Biochemist: Our target is the DUF4136 domain-containing protein from Chlorobiaceae, possibly one domain of it, and the binder is a nanobody. Here are the sequences, with residues numbered sequentially along each chain.

Target: MPGGWTTFRSLSDSDQAVFREATSQLLGVKYEPLLVRTQVVAGMNYEYYCLAKVVAPKSTWYPVLVQIFKPLQGKAVVKQIIR

Starting nanobody: QVQLVESGGGLVQAGGSLRLSCAASGRISSDGSVGWFRQAPGKEREIVGAILWGSDVTYYADSVRGRVTISRDYAQNTVYLQMNSLKPEDTAVYYCAAFGIRISGGGSSGSGSAYWGQGTQVTVSS

Modelled complex:
Amino acid sequence: MPGGWTTFRSLSDSDQAVFREATSQLLGVKYEPLLVRTQVVAGMNYEYYCLAKVVAPKSTWYPVLVQIFKPLQGKAVVKQIIR
Amino acid sequence: QVQLVESGGGLVQAGGSLRLSCAASGRISSDGSVGWFRQAPGKEREIVGAILWGSDVTYYADSVRGRVTISRDYAQNTVYLQMNSLKPEDTAVYYCAAFGIRISGGGSSGSGSAYWGQGTQVTVSS
């Protein structure tokens, strides 16, 4: 049974590592994770409040939520990016 | 619709302090955030820090961590950037931006938005 989501907080080193692991293969957009909240499942769900910028001339920043699932064993994966 | 106006910029000697203000007209969503950015001549705009509007949780970029503080005055609809121990490298145009996105308890369902101010110049002399 999933638990509730925490409130948003600063990223710990482990939060940053999970984000990097899940997003390292994404190209074309730079994501700056500002804050994170978590939900306990069989593993962990993460939701990162990010600012994003398309890697292109004259692009601008916009907010997104990046949802990541880290299983008990295995790599963290991006489940959804919400703009 | 939100309009933002930065103020408080100016010339300051290295080691000094400045407080920038970002006054908003219009409603900032409680799920939204206000960020401070800066752009030095010839460089890309970079984030300095941000604050969640409804909860005042803050973020600071590594390049300024420990030297800046972001706060909000909910009643005045204003966000502040307090900068201390200023260095010549902090010379830039400083912008505030308001970002709106809906956040729900089980996930998010909304479209993001961004509103930018016009900027205020900060010049730090050696």

How does the starting design sit?

Structural biologist: First, a caution: the complexes are predicted structures, and each variant is judged by how its modelled interface scores, not by experiment. In the model, CDR2 lies over the target's strand residues Leu34 and Leu35. CDR3 covers a greasy patch made of the target's Tyr49, Leu51, Trp61, Pro63, Val64 and Leu65. Between them, the binder's Ser33 in CDR1 hydrogen-bonds to the target's Tyr49. Framework residues Phe37, Ile47 and Trp116 add hydrophobic contacts.

Biochemist: Take three CDR3 substitutions together: Phe99 to Tyr, Gly105 to Tyr and Ser108 to Ile. Phe99 sits against the target's Leu51, Trp61 and Pro63, Gly105 makes a backbone hydrogen bond to its Trp5, and Ser108 lightly meets its Ile82.

Structural biologist: This variant is expected to be a much weaker binder, so the start remains the current lead. The model gives no reliable placement, so there are no new contacts to read. A hydroxyl in Phe99's greasy surroundings may cost something, but the three changes can't be separated.

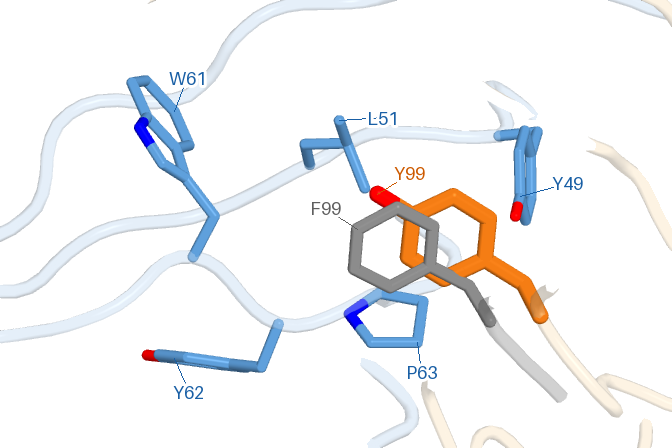
Phe99 to Tyr, with the old side chain in gray, the new one in orange and the target's Tyr49, Leu51, Trp61, Tyr62 and Pro63 in blue. The close-ups each come from a single predicted structure, whose polar contacts are dashed; the description keeps to bonds found in a majority of the models.

Biochemist: Next, also in CDR3: Arg102 to Gly, Ser111 to Gly and Gly112 to Trp. The old residues make only slight contacts, Arg102 with the target's Leu65, Ser111 with Arg83, and Gly112 with Pro63 and Arg83.

Structural biologist: It is a poorer predicted binder, and the lead stands. Yet Trp112 covers the target's Tyr62, Pro63 and Arg83, and the binder's Tyr59 gains a hydrogen bond to Glu32. The contacts don't explain the drop; added surface here evidently isn't enough.

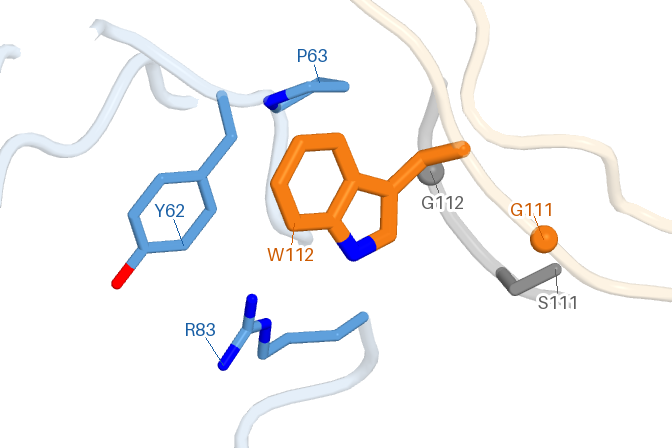
Gly112 to Trp and Ser111 to Gly, beside the target's Tyr62, Pro63 and Arg83.

Biochemist: In CDR2, Leu52 to Asp comes with Tyr59 to Leu. Leu52 touches the target's Phe8, Leu35 and Tyr49, and Tyr59 rests on Leu34.

Structural biologist: Together they are expected to hurt badly, and neither is kept. The pose can't be trusted, so new contacts are unknown. A likely reason is that Asp52 puts a charge where a greasy side chain was buried, though Tyr59's loss may contribute.

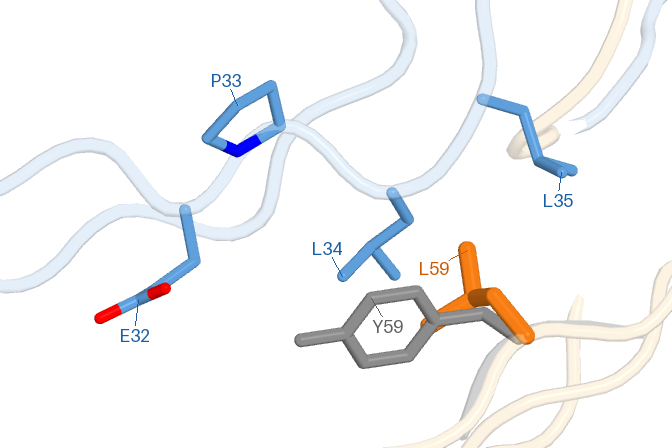
Tyr59 to Leu, with the variant laid onto the earlier design's pose, near the target's Glu32, Pro33, Leu34 and Leu35.

Biochemist: What about Gly32 to Asp in CDR1 with Gly112 to Tyr in CDR3? Gly32 grazes the target's Tyr49; Gly112 grazes Pro63 and Arg83.

Structural biologist: The pair is predicted to be harmless, about level with the current lead, and isn't carried forward. Asp32 still only grazes Tyr49, while Tyr112 spreads over the target's Tyr62, Pro63 and Arg83. Tyr59 and Phe99 pick up contacts too. Why these gains bring no benefit isn't clear from the model.

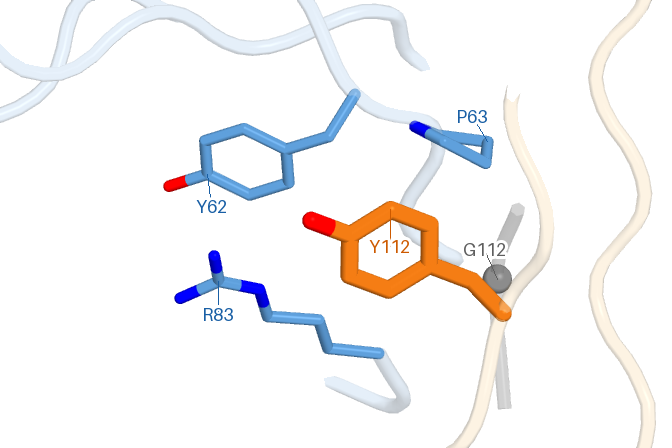
Gly112 to Tyr, beside the target's Tyr62, Pro63 and Arg83.

Biochemist: Now one substitution in each loop: Ser33 to Phe, Tyr59 to Trp and Ile103 to Arg. Ser33 bonds to the target's Tyr49, Tyr59 covers Leu34, and Ile103 covers Phe8 and Tyr49.

Structural biologist: Predicted binding is essentially unchanged, so the lead stays. Phe33 reaches the target's Leu34, Leu35 and Tyr49, and Trp59 keeps Leu34, but Arg103 has no lasting contact. Perhaps the hydrophobic gain at 33 offsets the loss at 103, where a charged side chain replaces a greasy one.

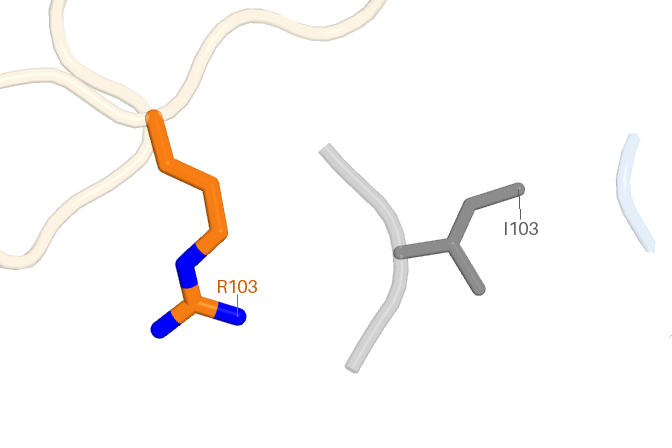
Ile103 to Arg, with the old binder laid onto the new pose; no target residue is close enough to be drawn.

Biochemist: Consider two small side chains: Ser33 to Ala in CDR1 and Gly112 to Ala in CDR3. Ser33 has its hydrogen bond to the target's Tyr49, and Gly112 its slight touch on Pro63 and Arg83.

Structural biologist: This is a better predicted binder, and both substitutions are carried forward. Ala33 gives up the hydrogen bond but still rests on Tyr49, and Ala112 sits more firmly on the target's Pro63 and Arg83. A little more greasy contact may outweigh the lost bond, but the two effects aren't separated.

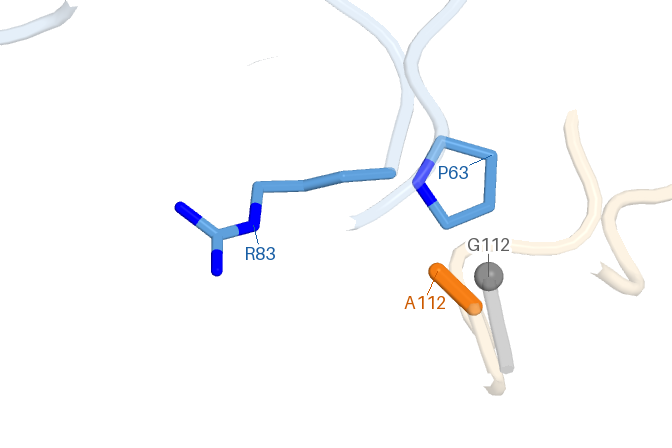
Gly112 to Ala, beside the target's Pro63 and Arg83.

Biochemist: On that lead, try Gly32 to Gln, Thr58 to Phe and Phe99 to Ile. Gly32 grazes the target's Tyr49, Thr58 grazes Leu35, and Phe99 holds Leu51, Trp61 and Pro63.

Structural biologist: The trio is expected to be far weaker, and the lead is unchanged. No dependable pose emerges. Ile99 is greasy but lacks the aromatic ring that faced Trp61, which may matter; the other two changes could equally be to blame.

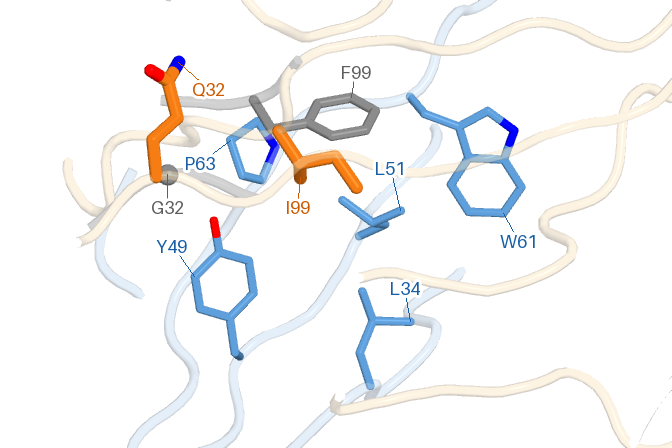
Phe99 to Ile and Gly32 to Gln, with the variant laid onto the earlier design's pose, near the target's Leu34, Tyr49, Leu51, Trp61 and Pro63.

Biochemist: Here is a single, subtle one in CDR3: Ile101 to Leu. Ile101 touches the target's Tyr49, Pro63, Val64, Leu65 and Arg83.

Structural biologist: It is predicted to be very harmful, and Ile101 stays. Leu101 keeps all those neighbors except Arg83, while Ile103 loses Leu65. Size and polarity are nearly the same, so side-chain shape is the likely issue, though the contact changes look small for so large a drop.

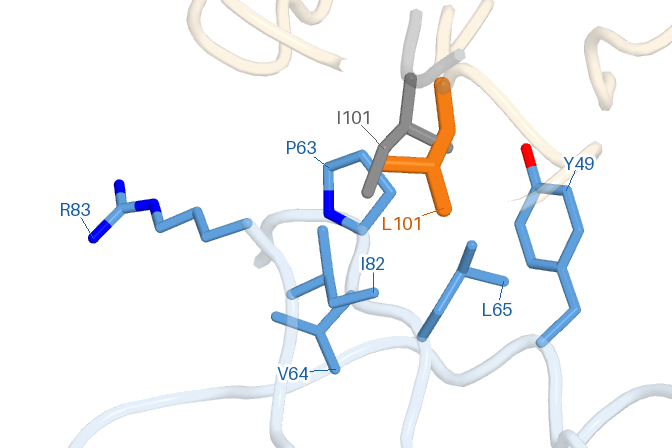
Ile101 to Leu, near the target's Tyr49, Pro63, Val64, Leu65, Ile82 and Arg83.

Biochemist: Back to CDR1, with Ala33 to Ile alone. Ala33 rests on the target's Tyr49.

Structural biologist: This variant is expected to be a much stronger binder and becomes the current lead. Ile33 keeps Tyr49 and adds the target's Leu34, while the backbone of the binder's Asp31 now hydrogen-bonds to Tyr49. The larger greasy side chain probably fills space that alanine left open.

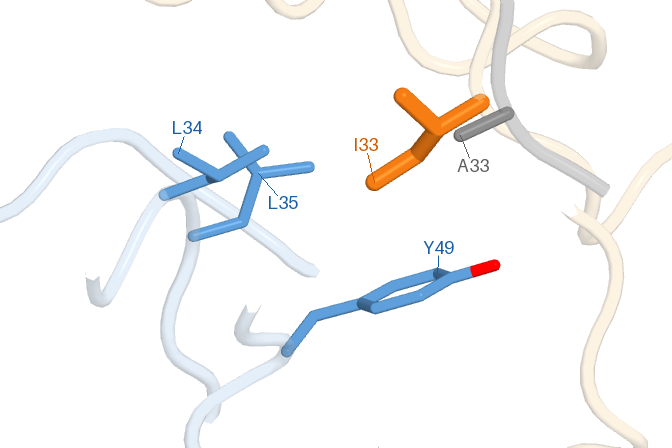
Ala33 to Ile, near the target's Leu34, Leu35 and Tyr49.

Biochemist: Then Leu52 to Tyr, Ile101 to Asp and Ser104 to Gly. Leu52 touches the target's Phe8, Leu35 and Tyr49; Ile101 has its five neighbors; Ser104's backbone hydrogen-bonds to Arg37.

Structural biologist: The combination is expected to hurt severely, so none is kept. Tyr52 retains only Leu35, and Asp101 and Gly104 have no stable contact with the target. A charge at 101, where the surroundings are mostly greasy, is a plausible cause, but not an isolated one.

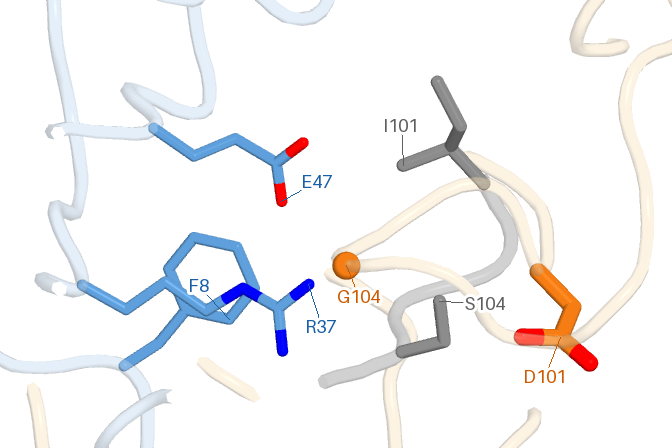
Ile101 to Asp and Ser104 to Gly, with the old binder laid onto the new pose, near the target's Phe8, Arg37 and Glu47.

Biochemist: How about Ile33 to Tyr, Leu52 to Met and Phe99 to Val? Ile33 covers the target's Leu34 and Tyr49, Leu52 covers Phe8, Leu35 and Tyr49, and Phe99 covers Leu51, Trp61 and Pro63.

Structural biologist: It is a far poorer predicted binder, and the lead holds. Its pose is too uncertain to interpret. Val99 is smaller and not aromatic, so it would probably fill Phe99's place less well, but all three central contacts changed at once.

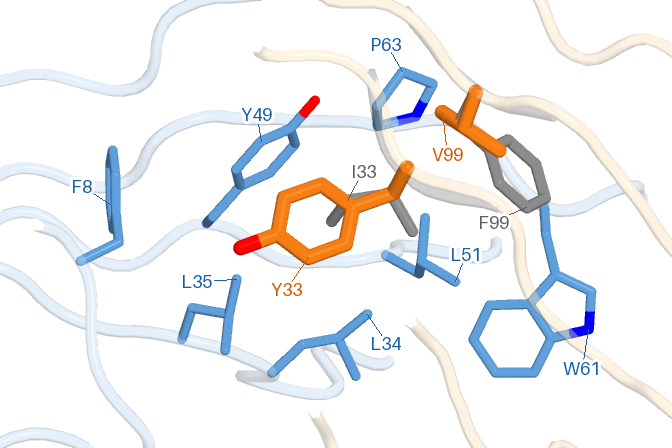
Phe99 to Val and Ile33 to Tyr, with the variant laid onto the earlier design's pose, near the target's Phe8, Leu34, Leu35, Tyr49, Leu51, Trp61 and Pro63.

Biochemist: Gly100 to Lys, in CDR3, comes alone. Gly100 only brushes the target's Tyr49 and Pro63.

Structural biologist: Little changes: it is predicted to be harmless, but with no gain it isn't adopted. Lys100 brushes only Pro63. The position seems to sit at the margin, where a long charged side chain can probably stay in water.

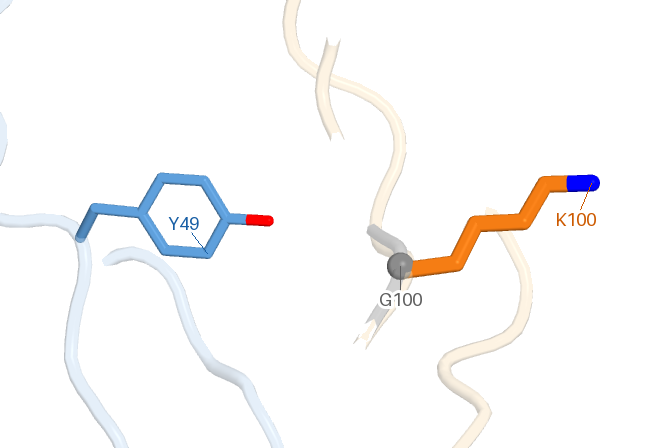
Gly100 to Lys, near the target's Tyr49.

Biochemist: Next come Tyr59 to Lys, Gly110 to Arg and Ala112 to Trp. Tyr59 now hydrogen-bonds to the target's Glu32 and covers Leu34, Gly110 grazes Ile82 and Arg83, and Ala112 sits on Pro63 and Arg83.

Structural biologist: This one is expected to be a much weaker binder, and the lead is retained. Lys59 bonds to the backbone of the target's Pro33 instead, Arg110 covers Ile82, and Trp112 adds Tyr62. Elsewhere, Ile47 loses Leu34 and Ser104 its bond to Arg37. The bulkier side chains may disturb those contacts, though which one is unclear.

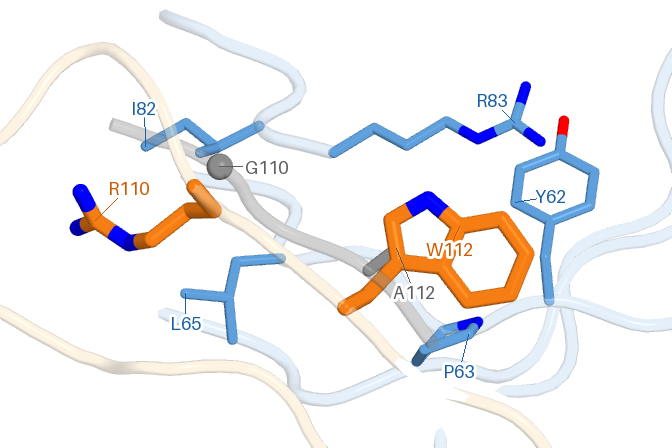
Ala112 to Trp and Gly110 to Arg, near the target's Tyr62, Pro63, Leu65, Ile82 and Arg83.

Biochemist: Now Ile33 to Glu with Thr58 to Ser. Ile33 covers the target's Leu34 and Tyr49; Thr58 grazes Ser10 and Leu35.

Structural biologist: The pair is predicted to be very harmful and is dropped. There is no trustworthy pose. Burying Glu33's charge against greasy Leu34 is the likelier problem, since Thr to Ser is mild, but that remains an inference.

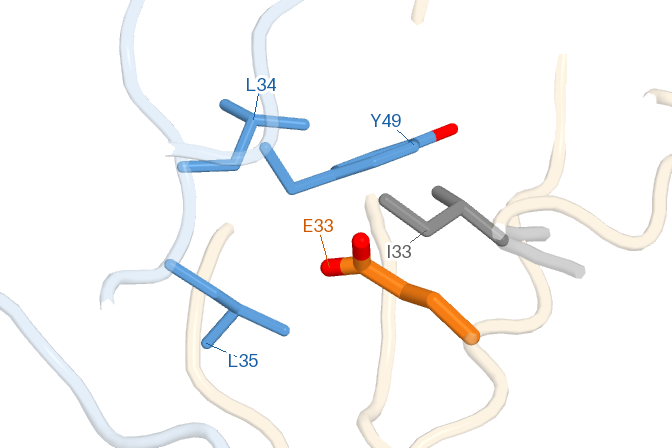
Ile33 to Glu, near the target's Leu34, Leu35 and Tyr49.

Biochemist: Gly32 to Glu, Phe99 to Tyr and Ser108 to Arg? Gly32 grazes the target's Tyr49, Phe99 holds Leu51, Trp61 and Pro63, and Ser108 grazes Ile82.

Structural biologist: Predicted binding falls sharply, so the lead stays. Tyr99 keeps Leu51 and Pro63 but loses Trp61, despite a new backbone hydrogen bond to Tyr49. Arg108 has no steady partner, and Trp116 also leaves Trp61. The added hydroxyl may suit this greasy site poorly, but three changes share the result.

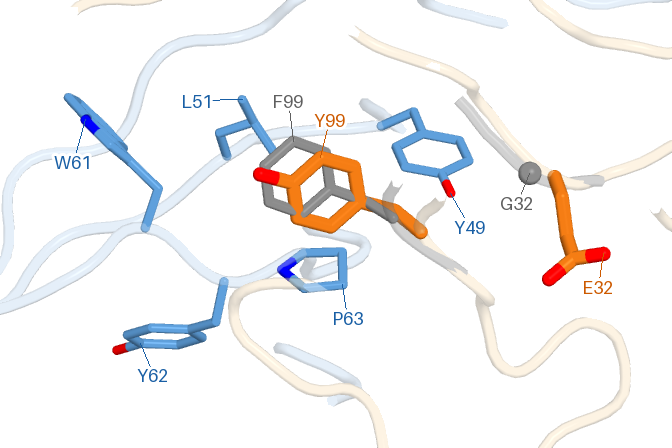
Phe99 to Tyr and Gly32 to Glu, near the target's Tyr49, Leu51, Trp61, Tyr62 and Pro63.

Biochemist: Another CDR3 trio: Gly100 to Phe, Arg102 to Pro and Gly106 to Thr. Gly100 brushes the target's Tyr49 and Pro63, Arg102 brushes Leu65, and Gly106 touches nothing steadily.

Structural biologist: Together they are expected to help, and all three are carried forward. Yet Phe100 and Pro102 touch the target as lightly as before, Thr106 just reaches Arg37, and Ala112 loses Pro63. The contacts don't explain the gain. A stiffer loop, with proline added and two glycines gone, is one possibility.

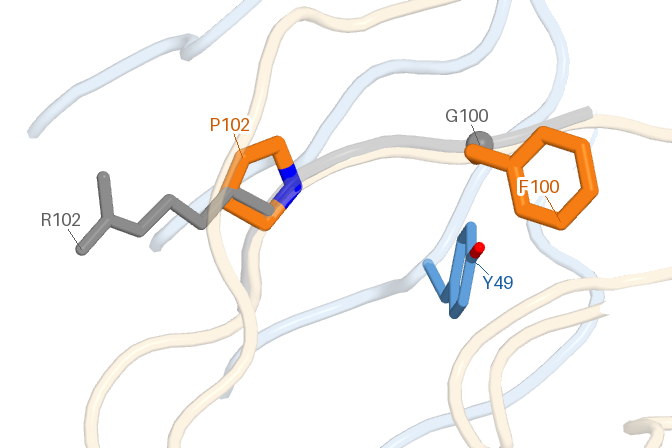
Gly100 to Phe and Arg102 to Pro, near the target's Tyr49.

Biochemist: Phe99 to Trp with Pro102 to Tyr, then. Phe99 still holds the target's Leu51, Trp61 and Pro63, and Pro102 brushes Leu65.

Structural biologist: This is a much poorer predicted binder, and the lead is unchanged. Trp99 keeps Leu51 and Pro63 but not Trp61, Tyr102 touches nothing steadily, and Ile33 loses Leu34. Tryptophan is aromatic but larger, so it may crowd its neighbors; the change at 102 clouds that reading.

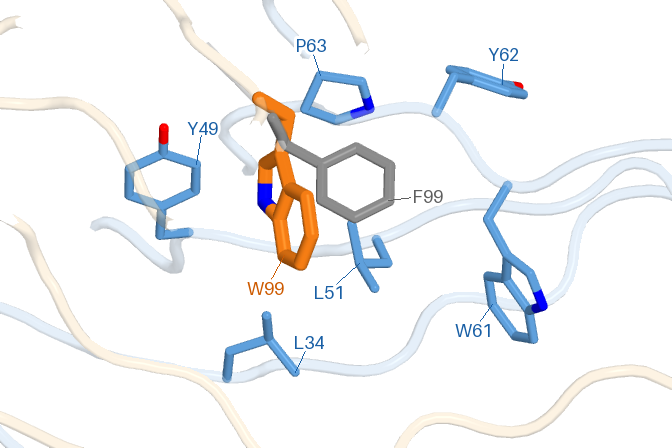
Phe99 to Trp, near the target's Leu34, Tyr49, Leu51, Trp61, Tyr62 and Pro63.

Biochemist: And Tyr59 to Arg alone, in CDR2? Tyr59 bonds to the target's Glu32 and covers Leu34.

Structural biologist: It is expected to be a weaker binder, so Tyr59 is kept. Arg59 still covers Leu34, but bonds to the backbone of the target's Pro33 rather than to Glu32. Losing the aromatic ring and the Glu32 bond probably costs more than the new bond returns.

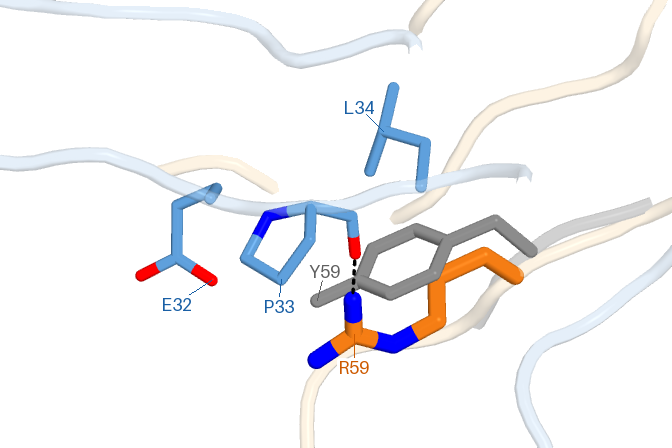
Tyr59 to Arg, near the target's Glu32, Pro33 and Leu34.

Biochemist: So which design ends up best?

Structural biologist: The lead carrying Ile33, Phe100, Pro102, Thr106 and Ala112, which is predicted to bind far better than the start.

Final nanobody: QVQLVESGGGLVQAGGSLRLSCAASGRISSDGIVGWFRQAPGKEREIVGAILWGSDVTYYADSVRGRVTISRDYAQNTVYLQMNSLKPEDTAVYYCAAFFIPISGTGSSGSASAYWGQGTQVTVSS

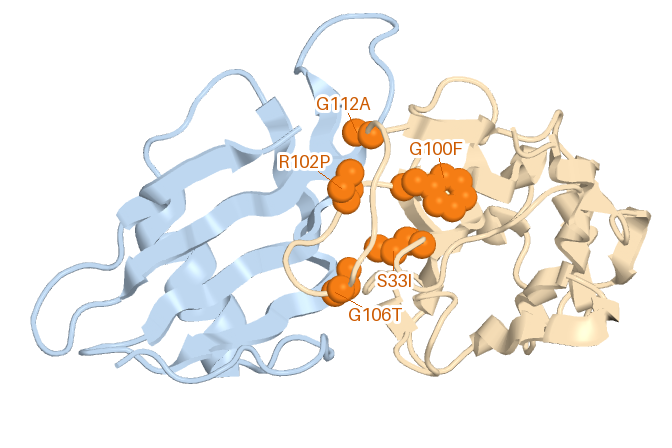
The whole final complex, with the target in pale blue, the binder in pale orange and the side chains that differ from the start as orange spheres.

Biochemist: What does this target want from a binder?

Structural biologist: The predictions favor greasy side chains of the right shape over its hydrophobic strands. At 33, isoleucine is the clearest gain, made alone; glutamate and tyrosine appear only in much weaker combinations. At 101, keep isoleucine, since even leucine alone is predicted to be costly. At 99, keep phenylalanine: tyrosine, tryptophan, isoleucine and valine all accompany large losses, though never alone. Leu52 looks similar, with the same doubt.

At 59, tyrosine serves both Leu34 and Glu32 of the target. Arginine alone is predicted to be worse, while tryptophan is tolerated in one mixed variant. At 112, small alanine is part of a gain, tyrosine of a neutral result and tryptophan of two losses, so extra contact is no guarantee. Position 100 tolerates lysine, and phenylalanine there belongs to a helpful trio whose credit can't be divided. Above all, avoid placing charge against the greasy center, and keep Ser104, whose backbone bonds to the target's Arg37.